# Side-chain changes in an antibody Fv against a DUF982 domain-containing protein

The starting design is an antibody Fv modelled against a largely helical surface of a DUF982 domain-containing protein.

Target sequence: MKNERWTEPVEVNLEAKGKSVVAGPFEALTLLTEGWPRTGGLSFVKARSACRAALDGRKSPEEARKCFTDAVSEMQKNPH

Starting design: VH: QITLKESGPTLVKPTQTLTLTCTFSGFSLTTMALAVSWIRQPPGKALEWLASIYWTDKEAYNPSLKSRLTVTKDTSKNQVVLTMTNMDPVDTATYYCARTSLAAFDYWGQGTLVTVSS VL: DIQMTQSPSSLSTSVGDRVTITCRASQDVYRFLAWYQQKPGKAPKLLIYDAKYLQSGVASRFSGSGSGTDFTFTISSLQPEDVATYFCQQTLPHPLTFGQGTKLEIK

The predicted pose of the binder on its target:
């Protein structure tokens, strides 16, 4: 169970705290499972799976970061 | 050691309000990614998720019961409290509190049977 | 709400047999599914998360597979201590919902 930090954190604006700085897969997975605005997007599904995989040691933390940034972009671009 | 324990009345009359307390140890609800949830199980029936309260103070409720439920926390006492109004005999069940991690329930209390009858 | 339907509702088999239980979701839950064991009079115990990964401390005879709407839980060689009811749970949207359970007994 590894929660290695990302070399560059990801900034995310969510309802609970406004702006959040997400430094690794554990924090990212938390946000994805706790009230993410859309649960049906492809990037969301990939990010949730990738962040869990990183925590389990099945993917690198940086692979999970890429998937998470894609999910953040999806959240911001998809008004539906 | 992670433990959770439910406490409160075991017999409630119809229309009364049920208040249950979950006291836990071995983790804090100030830790990122954690929640405490309430789940009930009527005798011989499926589990039903009732409510969750998160380290962010965010609350989530089962929509079918939302008007009757309130969940609160006291992080200094490691306690979460469930209040359920207007109890009815169909609400007779074992009530569990559980630690919620990543949307699954990884540690459970032993449960407390609450019987609703006159 | 996502309905979770298990089959069979009960099953009786012999020690050493392979046991298979299925769970169907009314909507796509991808791989976001957990399996629990509940022994009589006890709280559920988490066995499997994300459809196929074992929780720490869980015996390797337990396994899970599937994605989308169809999921399978398997005990490779039934042991006497595996007598219990087994439940699936989708972990995707609220309300979080459980299957109605499969009661497993030994002949």
């Amino acid at each position: 169970m590894k929660n290695e930090r990302w070399t560059e954190p990801v900034e995310v604006n969510l309802e609970a705290k406004g702006k959040s700085v997400v430094a690794g897969p554990f924090e990212a997975l938390t946000l994805l499972t706790e009230g993410w605005p859309r649960t049906g997007g492809l990037s969301f599904v990939k990010a949730r799976s990738a962040c869990r995989a990183a925590l389990d040691g099945r993917k690198s933390p940086e692979e999970a970061r890429k998937c998470f940034t894609d999910a953040v972009s999806e959240m911001q671009k998809n008004p539906h | 050691q992670i433990t959770l324990k439910e406490s409160g009345p075991t017999l409630v009359k119809p229309t009364q309000t049920l208040t249950l307390t979950c006291t836990f140890s071995g983790f804090s609800l100030t830790t990122m990614a954690l929640a405490v949830s309430w789940i009930r199980q009527p005798p011989g029936k499926a589990l039903e998720w009732l409510a969750s309260i998160y380290w962010t103070d965010k609350e989530a409720y089962n929509p079918s019961l939302k008007s009757r439920l309130t969940v609160t926390k006291d992080t200094s006492k490691n306690q979460v409290v469930l209040t359920m109004t207007n109890m009815d005999p169909v609400d007779t069940a074992t009530y569990y509190c559980a630690r919620t991690s990543l949307a699954a329930f990884d540690y459970w209390g032993q449960g407390t049977l609450v019987t609703v009858s006159s | 709400d996502i309905q979770m339907t298990q089959s069979p509702s009960s099953l009786s088999t012999s020690v050493g047999d392979r046991v298979t239980i299925t769970c169907r979701a009314s909507q796509d839950v991808y791989r976001f599914l957990a399996w629990y064991q509940q022994k009589p009079g006890k709280a559920p115990k988490l066995l499997i998360y994300d459809a196929k990964y074992l929780q720490s401390g869980v015996a390797s005879r337990f396994s899970g597979s599937g994605s989308g709407t169809d999921f399978t839980f398997t005990i490779s060689s039934l042991q006497p201590e595996d007598v219990a009811t087994y439940f699936c749970q989708q972990t995707l949207p609220h309300p979080l919902t459980f299957g109605q359970g499969t009661k497993l007994e030994i002949k």

Numbering runs sequentially along each chain, without an antibody numbering scheme. The structures and binding effects described here, however plausible, are computed rather than measured.

Heavy-chain M32, A33, Y54 and W55 cover target F26, E27, T30 and E34, while heavy-chain L102 lies against target L29 and R52. Light-chain Y30, F32, T91 and L92 gather around target F44, V45 and R48, and light-chain Y49 and Y53 meet target R52, D56 and R58. Each variant is made from the best design so far, called the template, and compared with it.

## Heavy-chain W55Y

Once W55Y is made in CDR-H2, the predicted interaction is roughly preserved. Tyrosine rests on target T30 as tryptophan does, suggesting that either aromatic ring can cover this spot. The template keeps tryptophan.

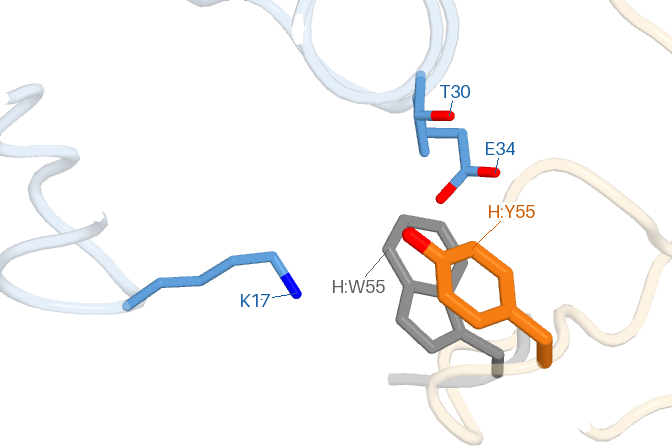
Heavy-chain W55Y near target K17, T30 and E34, with the old side chain gray, the new one orange and target residues blue. In every panel, a dashed line is a polar contact in that particular model; only those that persist from model to model count as bonds in the text.

## Heavy-chain T56N

Consider T56N in CDR-H2, which worsens predicted binding and is dropped. Threonine has no steady target contact, and the variant cannot be placed reliably, so contacts do not explain the loss.

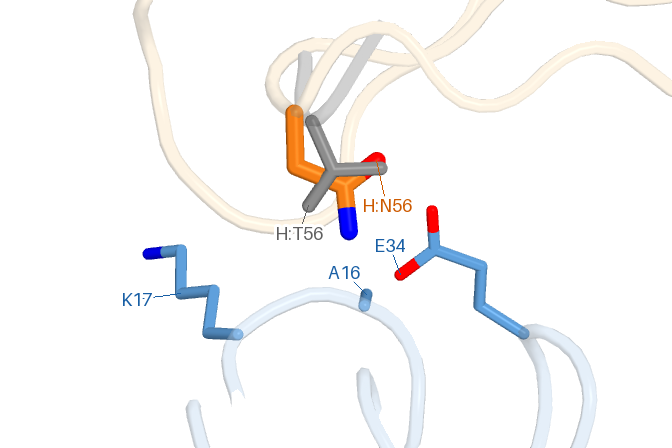
Heavy-chain T56N, laid onto the template's pose, with target A16, K17 and E34.

## Heavy-chain A33G / light-chain Y53N

The A33G/Y53N variant is predicted to bind less strongly than the template, which stays. Heavy-chain A33 in CDR-H1 sits against target F26 and T30, and light-chain Y53 in CDR-L2 packs and hydrogen-bonds with target R58. Both mutations remove packing surface, but the resulting pose is uncertain and this variant cannot separate their effects.

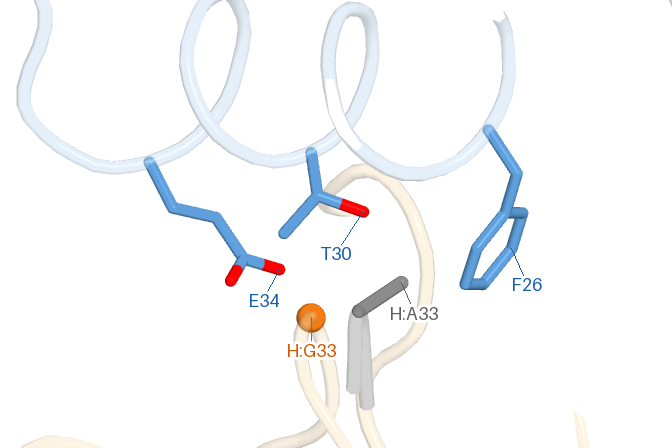
Heavy-chain A33G with target F26, T30 and E34.

## Light-chain Y53N

Once Y53N is made alone, the modelled interaction is undermined, so tyrosine stays. No reliable pose emerges. Asparagine is probably too short to replace the broad ring surface that lies against target R58.

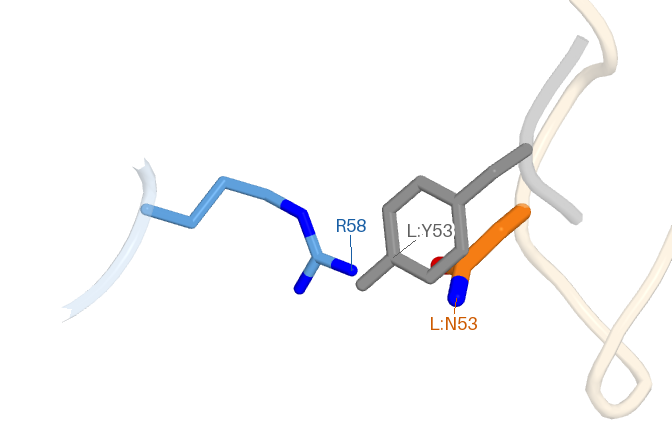
Light-chain Y53N with target R58.

## Heavy-chain L102F

Consider L102F in CDR-H3, which greatly improves predicted binding. Leucine touches target L29 and R52; phenylalanine keeps those neighbours and adds F26, T30 and L55. The larger ring appears to fill a mostly hydrophobic patch spanning two helical segments. This variant becomes the template.

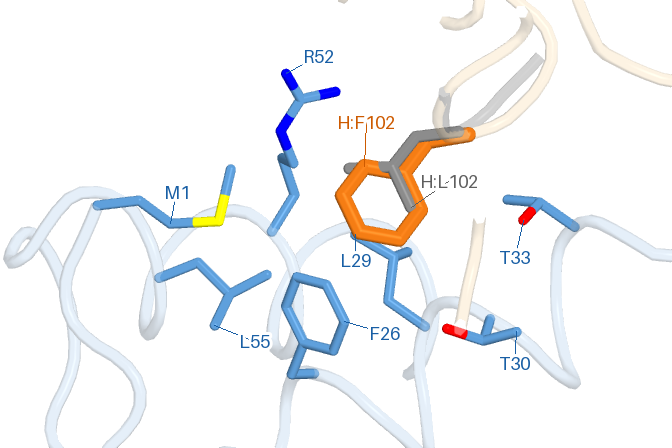
Heavy-chain L102F with target M1, F26, L29, T30, T33, R52 and L55.

## Light-chain Y49F

The Y49F variant is expected to bind far less strongly and is set aside. This framework tyrosine lies against target R52 and D56, hydrogen-bonding to D56. Phenylalanine lacks the hydroxyl and might leave a bulky nonpolar ring beside the carboxylate, but without a dependable pose that reading is tentative.

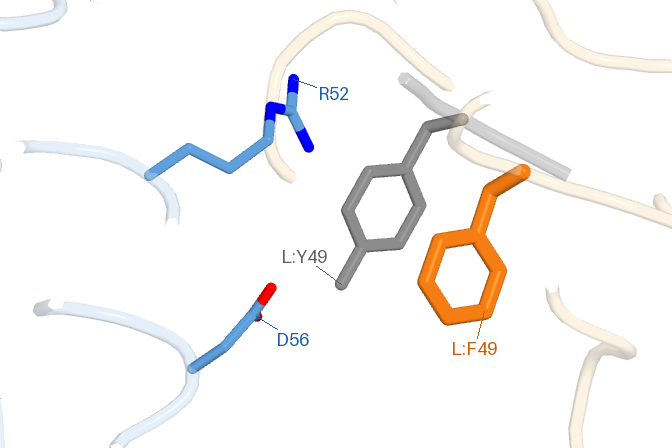
Light-chain Y49F with target R52 and D56.

## Light-chain L92A

Once L92A is made in CDR-L3, the predicted interaction is severely undermined. Leucine in the template packs against target T39 and F44, whereas alanine only grazes R48. A methyl group seems unable to reach the nonpolar surface that leucine covers, and leucine is retained.

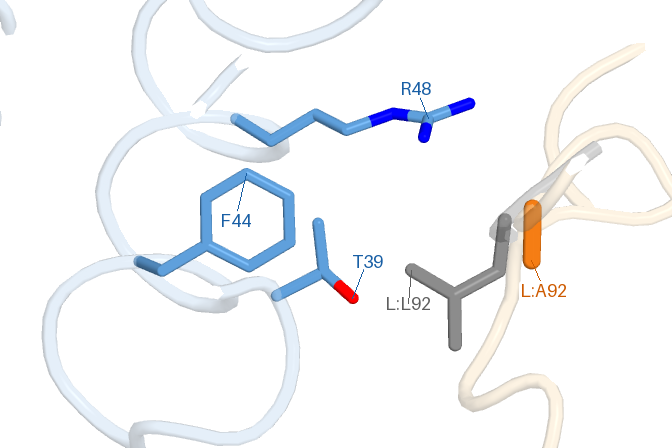
Light-chain L92A with target T39, F44 and R48.

## Heavy-chain A104L

Consider A104L in CDR-H3, which improves computed binding and joins the template. Alanine makes no lasting contact, while leucine brushes target R52. Heavy-chain K58 also no longer sits near the like-charged target K17 in this model. Added bulk or reduced repulsion might help, though neither clearly explains the gain.

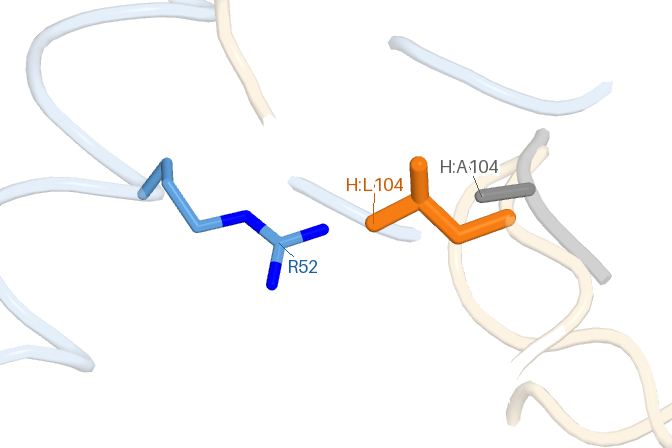
Heavy-chain A104L with target R52.

## Heavy-chain S101Q/A103N

The S101Q/A103N variant is predicted to bind more strongly, and both CDR-H3 mutations are carried forward. Glutamine just reaches target M1 and F26, where serine has no stable contact. Asparagine keeps alanine's light touch on target R48 and adds T33. The loop may fit more closely, but neither mutation can be credited alone.

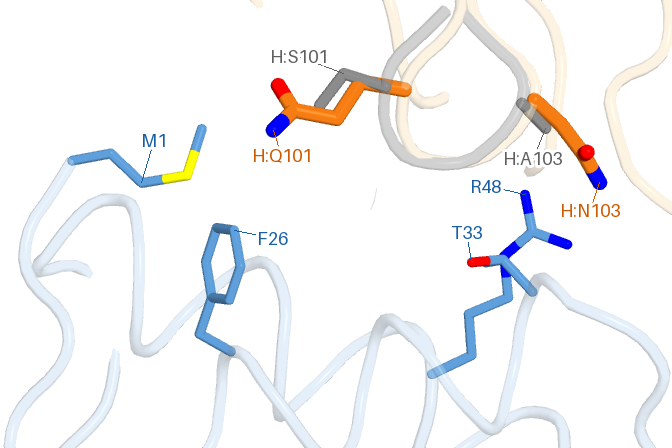
Heavy-chain S101Q/A103N with target M1, F26, T33 and R48.

## Light-chain Y49V/D50T

Once Y49V/D50T is made, the modelled interaction is weakened and the pose changes. Valine gives up tyrosine's hold on target R52 and D56 and skims R5. In CDR-L2, aspartate's faint contact with target R52 gives way to threonine packing against F26. Removing both a ring and a negative charge near that arginine may unsettle the original placement. Neither mutation is kept.

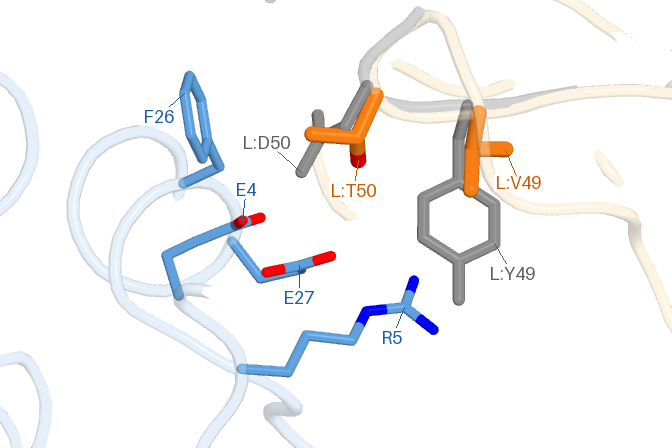
Light-chain Y49V/D50T, with the old binder laid onto the new pose, near target E4, R5, F26 and E27.

## Light-chain F32Y/Y49N

Consider F32Y/Y49N, which sharply worsens predicted binding and is discarded. In CDR-L1, phenylalanine rests on target V45 and R48; tyrosine stays against R48 and hydrogen-bonds to S49 and the V45 backbone. However, light-chain N49 scarcely reaches target R52 and D56, and the bonds to target D56 and R58 disappear. New hydrogen bonds do not guarantee a net gain, although either mutation could be responsible here.

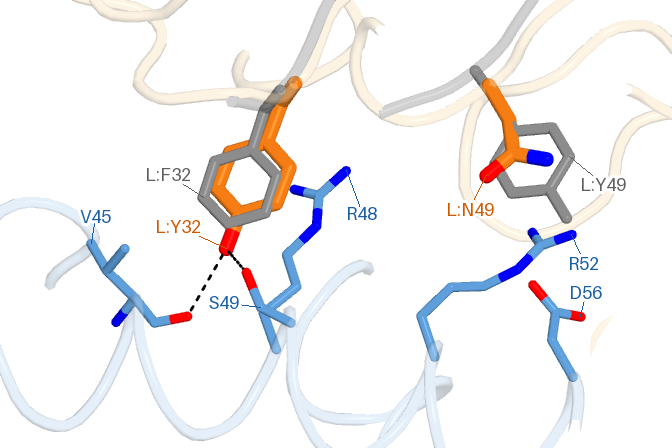
Light-chain F32Y/Y49N with target V45, R48, S49, R52 and D56.

## Heavy-chain M32A/W55K

The M32A/W55K variant is computed to bind less strongly, leaving the template unchanged. Methionine in CDR-H1 covers target F26 and E27, but alanine only brushes F26. Lysine loses both the packing on target T30 and the hydrogen bond to E34 that tryptophan now makes. New bonds from heavy-chain K58 and N103 to the target backbone apparently fail to compensate.

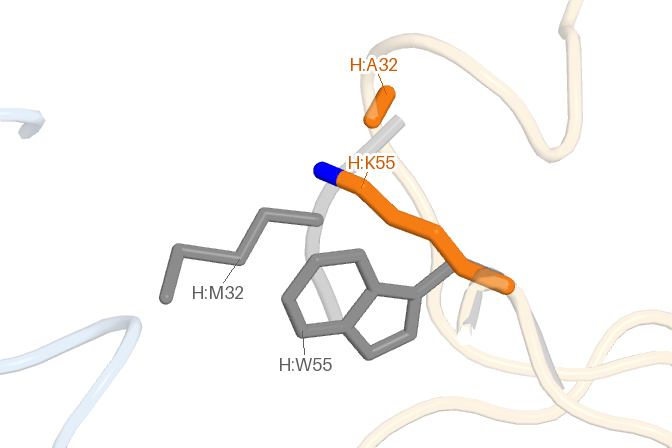
Heavy-chain M32A/W55K, with the old binder laid onto the new pose and no target residue close enough to draw.

## Heavy-chain F102L

Once F102L restores leucine, the predicted interaction is greatly weakened. Contacts with target L29 and T30 survive, but those with M1, F26 and L55 go, as does the bond from heavy-chain W55 to target E34. Although heavy-chain Q101 settles against target F26, the remodelled loop still seems to need phenylalanine, which stays.

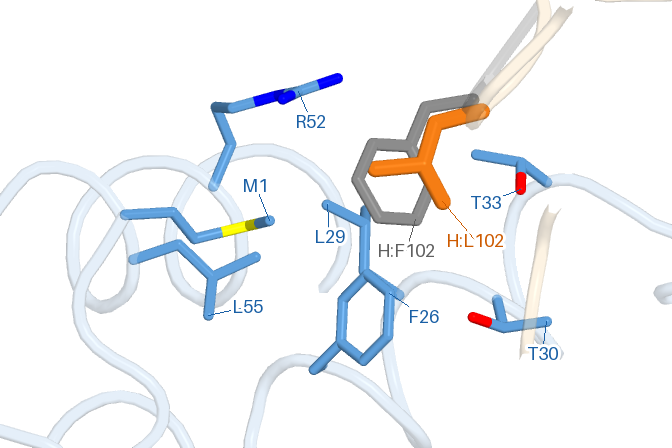
Heavy-chain F102L with target M1, F26, L29, T30, T33, R52 and L55.

## Light-chain T91W

Consider T91W in CDR-L3, which makes predicted binding much worse. Threonine hydrogen-bonds to target R48 through both its backbone and its side chain. Tryptophan merely lies against that arginine, and light-chain L92 loses its packing on target F44. The bulky ring probably disrupts a snug polar arrangement, and the template keeps threonine.

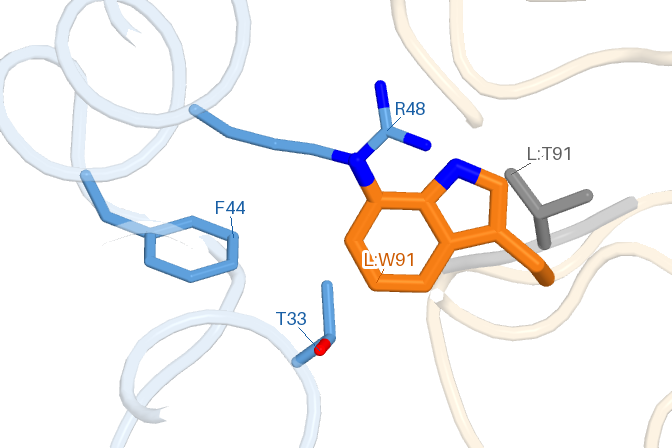
Light-chain T91W with target T33, F44 and R48.

## Light-chain Y53F/P93Q

The Y53F/P93Q variant is expected to bind about as strongly as the template and is not adopted. Phenylalanine keeps the packing on target R58 without the hydrogen bond. In CDR-L3, glutamine bonds to target T39 where proline has no regular contact, and light-chain L92 trades packing on target F44 for a backbone bond to R48. The hydroxyl may be dispensable, or gains and losses may cancel.

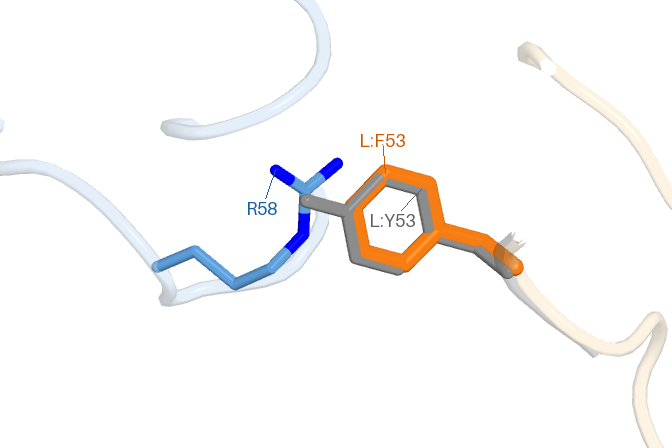
Light-chain Y53F with target R58.

## Heavy-chain K58E/Q101W

Once K58E/Q101W is made, the computed interaction is badly undermined, and the template stands. In CDR-H2, glutamate turns a like-charge encounter with target K17 into a salt bridge, but approaches the negative E34. Tryptophan replaces glutamine's glancing contacts with packing on target M1, F26 and R52, while light-chain Y53 loses its bond to target R58. Repulsion or crowding could be at fault; the pair cannot tell us which.

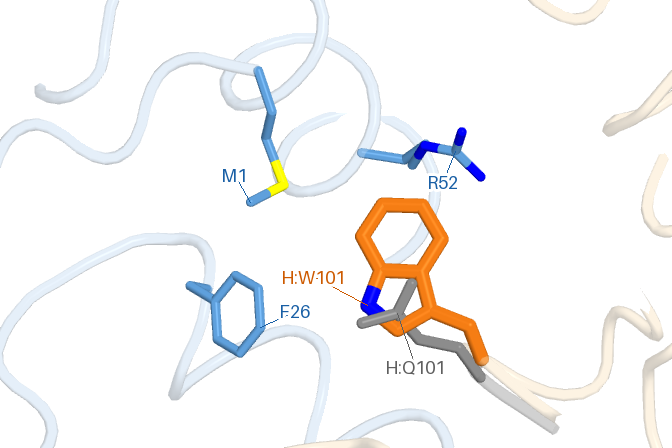
Heavy-chain Q101W with target M1, F26 and R52.

## Heavy-chain F102Y

Consider F102Y, which greatly worsens modelled binding and is not kept. Tyrosine retains target F26 and L29 and picks up R52, but loses M1, T30 and L55. Its hydroxyl is probably hard to accommodate on this largely nonpolar patch.

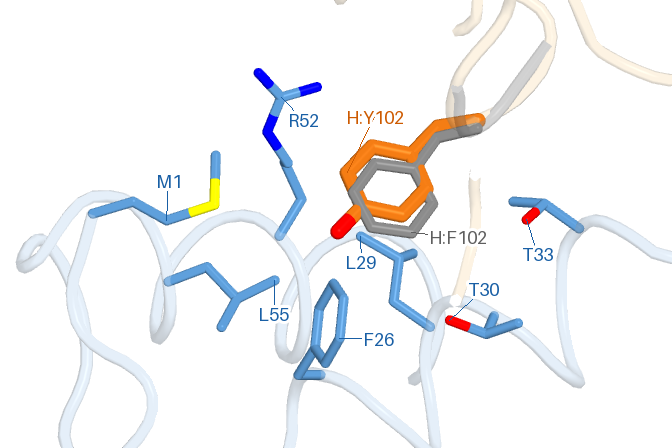
Heavy-chain F102Y with target M1, F26, L29, T30, T33, R52 and L55.

## Light-chain Y49L

The Y49L variant is predicted to bind about as strongly as the template, which is retained. Leucine still rests on target R52 but loses D56, and the bond from light-chain Y53 to target R58 also goes. Neither hydrogen bond therefore seems essential here. The contacts do not explain why leucine is tolerated when phenylalanine, tried in an earlier template, is not.

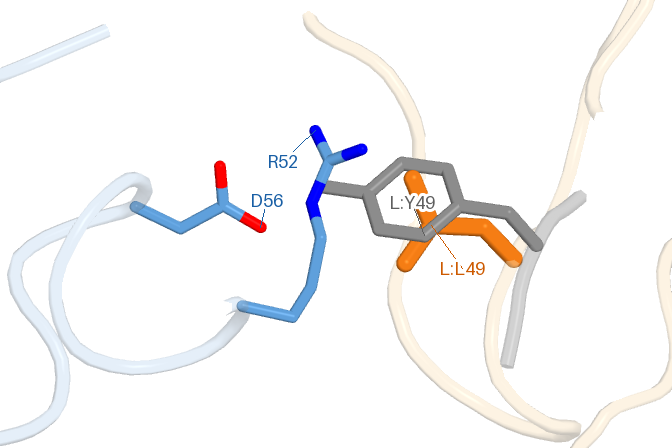
Light-chain Y49L with target R52 and D56.

## The final design and what the target favors

The best design carries heavy-chain S101Q/L102F/A103N/A104L, all in CDR-H3. It is predicted to bind far better than the start, and its interface is modelled with confidence.

Final design: VH: QITLKESGPTLVKPTQTLTLTCTFSGFSLTTMALAVSWIRQPPGKALEWLASIYWTDKEAYNPSLKSRLTVTKDTSKNQVVLTMTNMDPVDTATYYCARTQFNLFDYWGQGTLVTVSS VL: DIQMTQSPSSLSTSVGDRVTITCRASQDVYRFLAWYQQKPGKAPKLLIYDAKYLQSGVASRFSGSGSGTDFTFTISSLQPEDVATYFCQQTLPHPLTFGQGTKLEIK

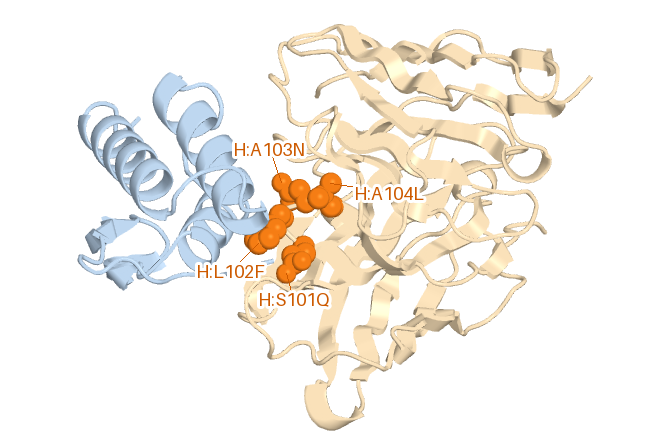
The final complex, with the target pale blue, the binder pale orange and side chains that differ from the start as orange spheres.

The predictions most clearly favor phenylalanine at heavy-chain 102, against target F26, L29, T30 and L55; both leucine and tyrosine fare far worse. Around it they favor heavy-chain L104 and the Q101/N103 pair. Heavy-chain 55 accepts tryptophan or tyrosine over target T30.

On the light chain, they favor a small hydrogen-bonding residue at 91 for target R48, and a hydrophobic side chain with leucine's reach at 92. Light-chain 53 appears to want a ring against target R58, and light-chain 49 takes tyrosine or leucine against target R52, with phenylalanine disfavored. The predictions argue against cutting these packing residues down to short side chains, adding a bulky ring at light-chain 91, or assuming that a new hydrogen bond or salt bridge will outweigh what is lost elsewhere.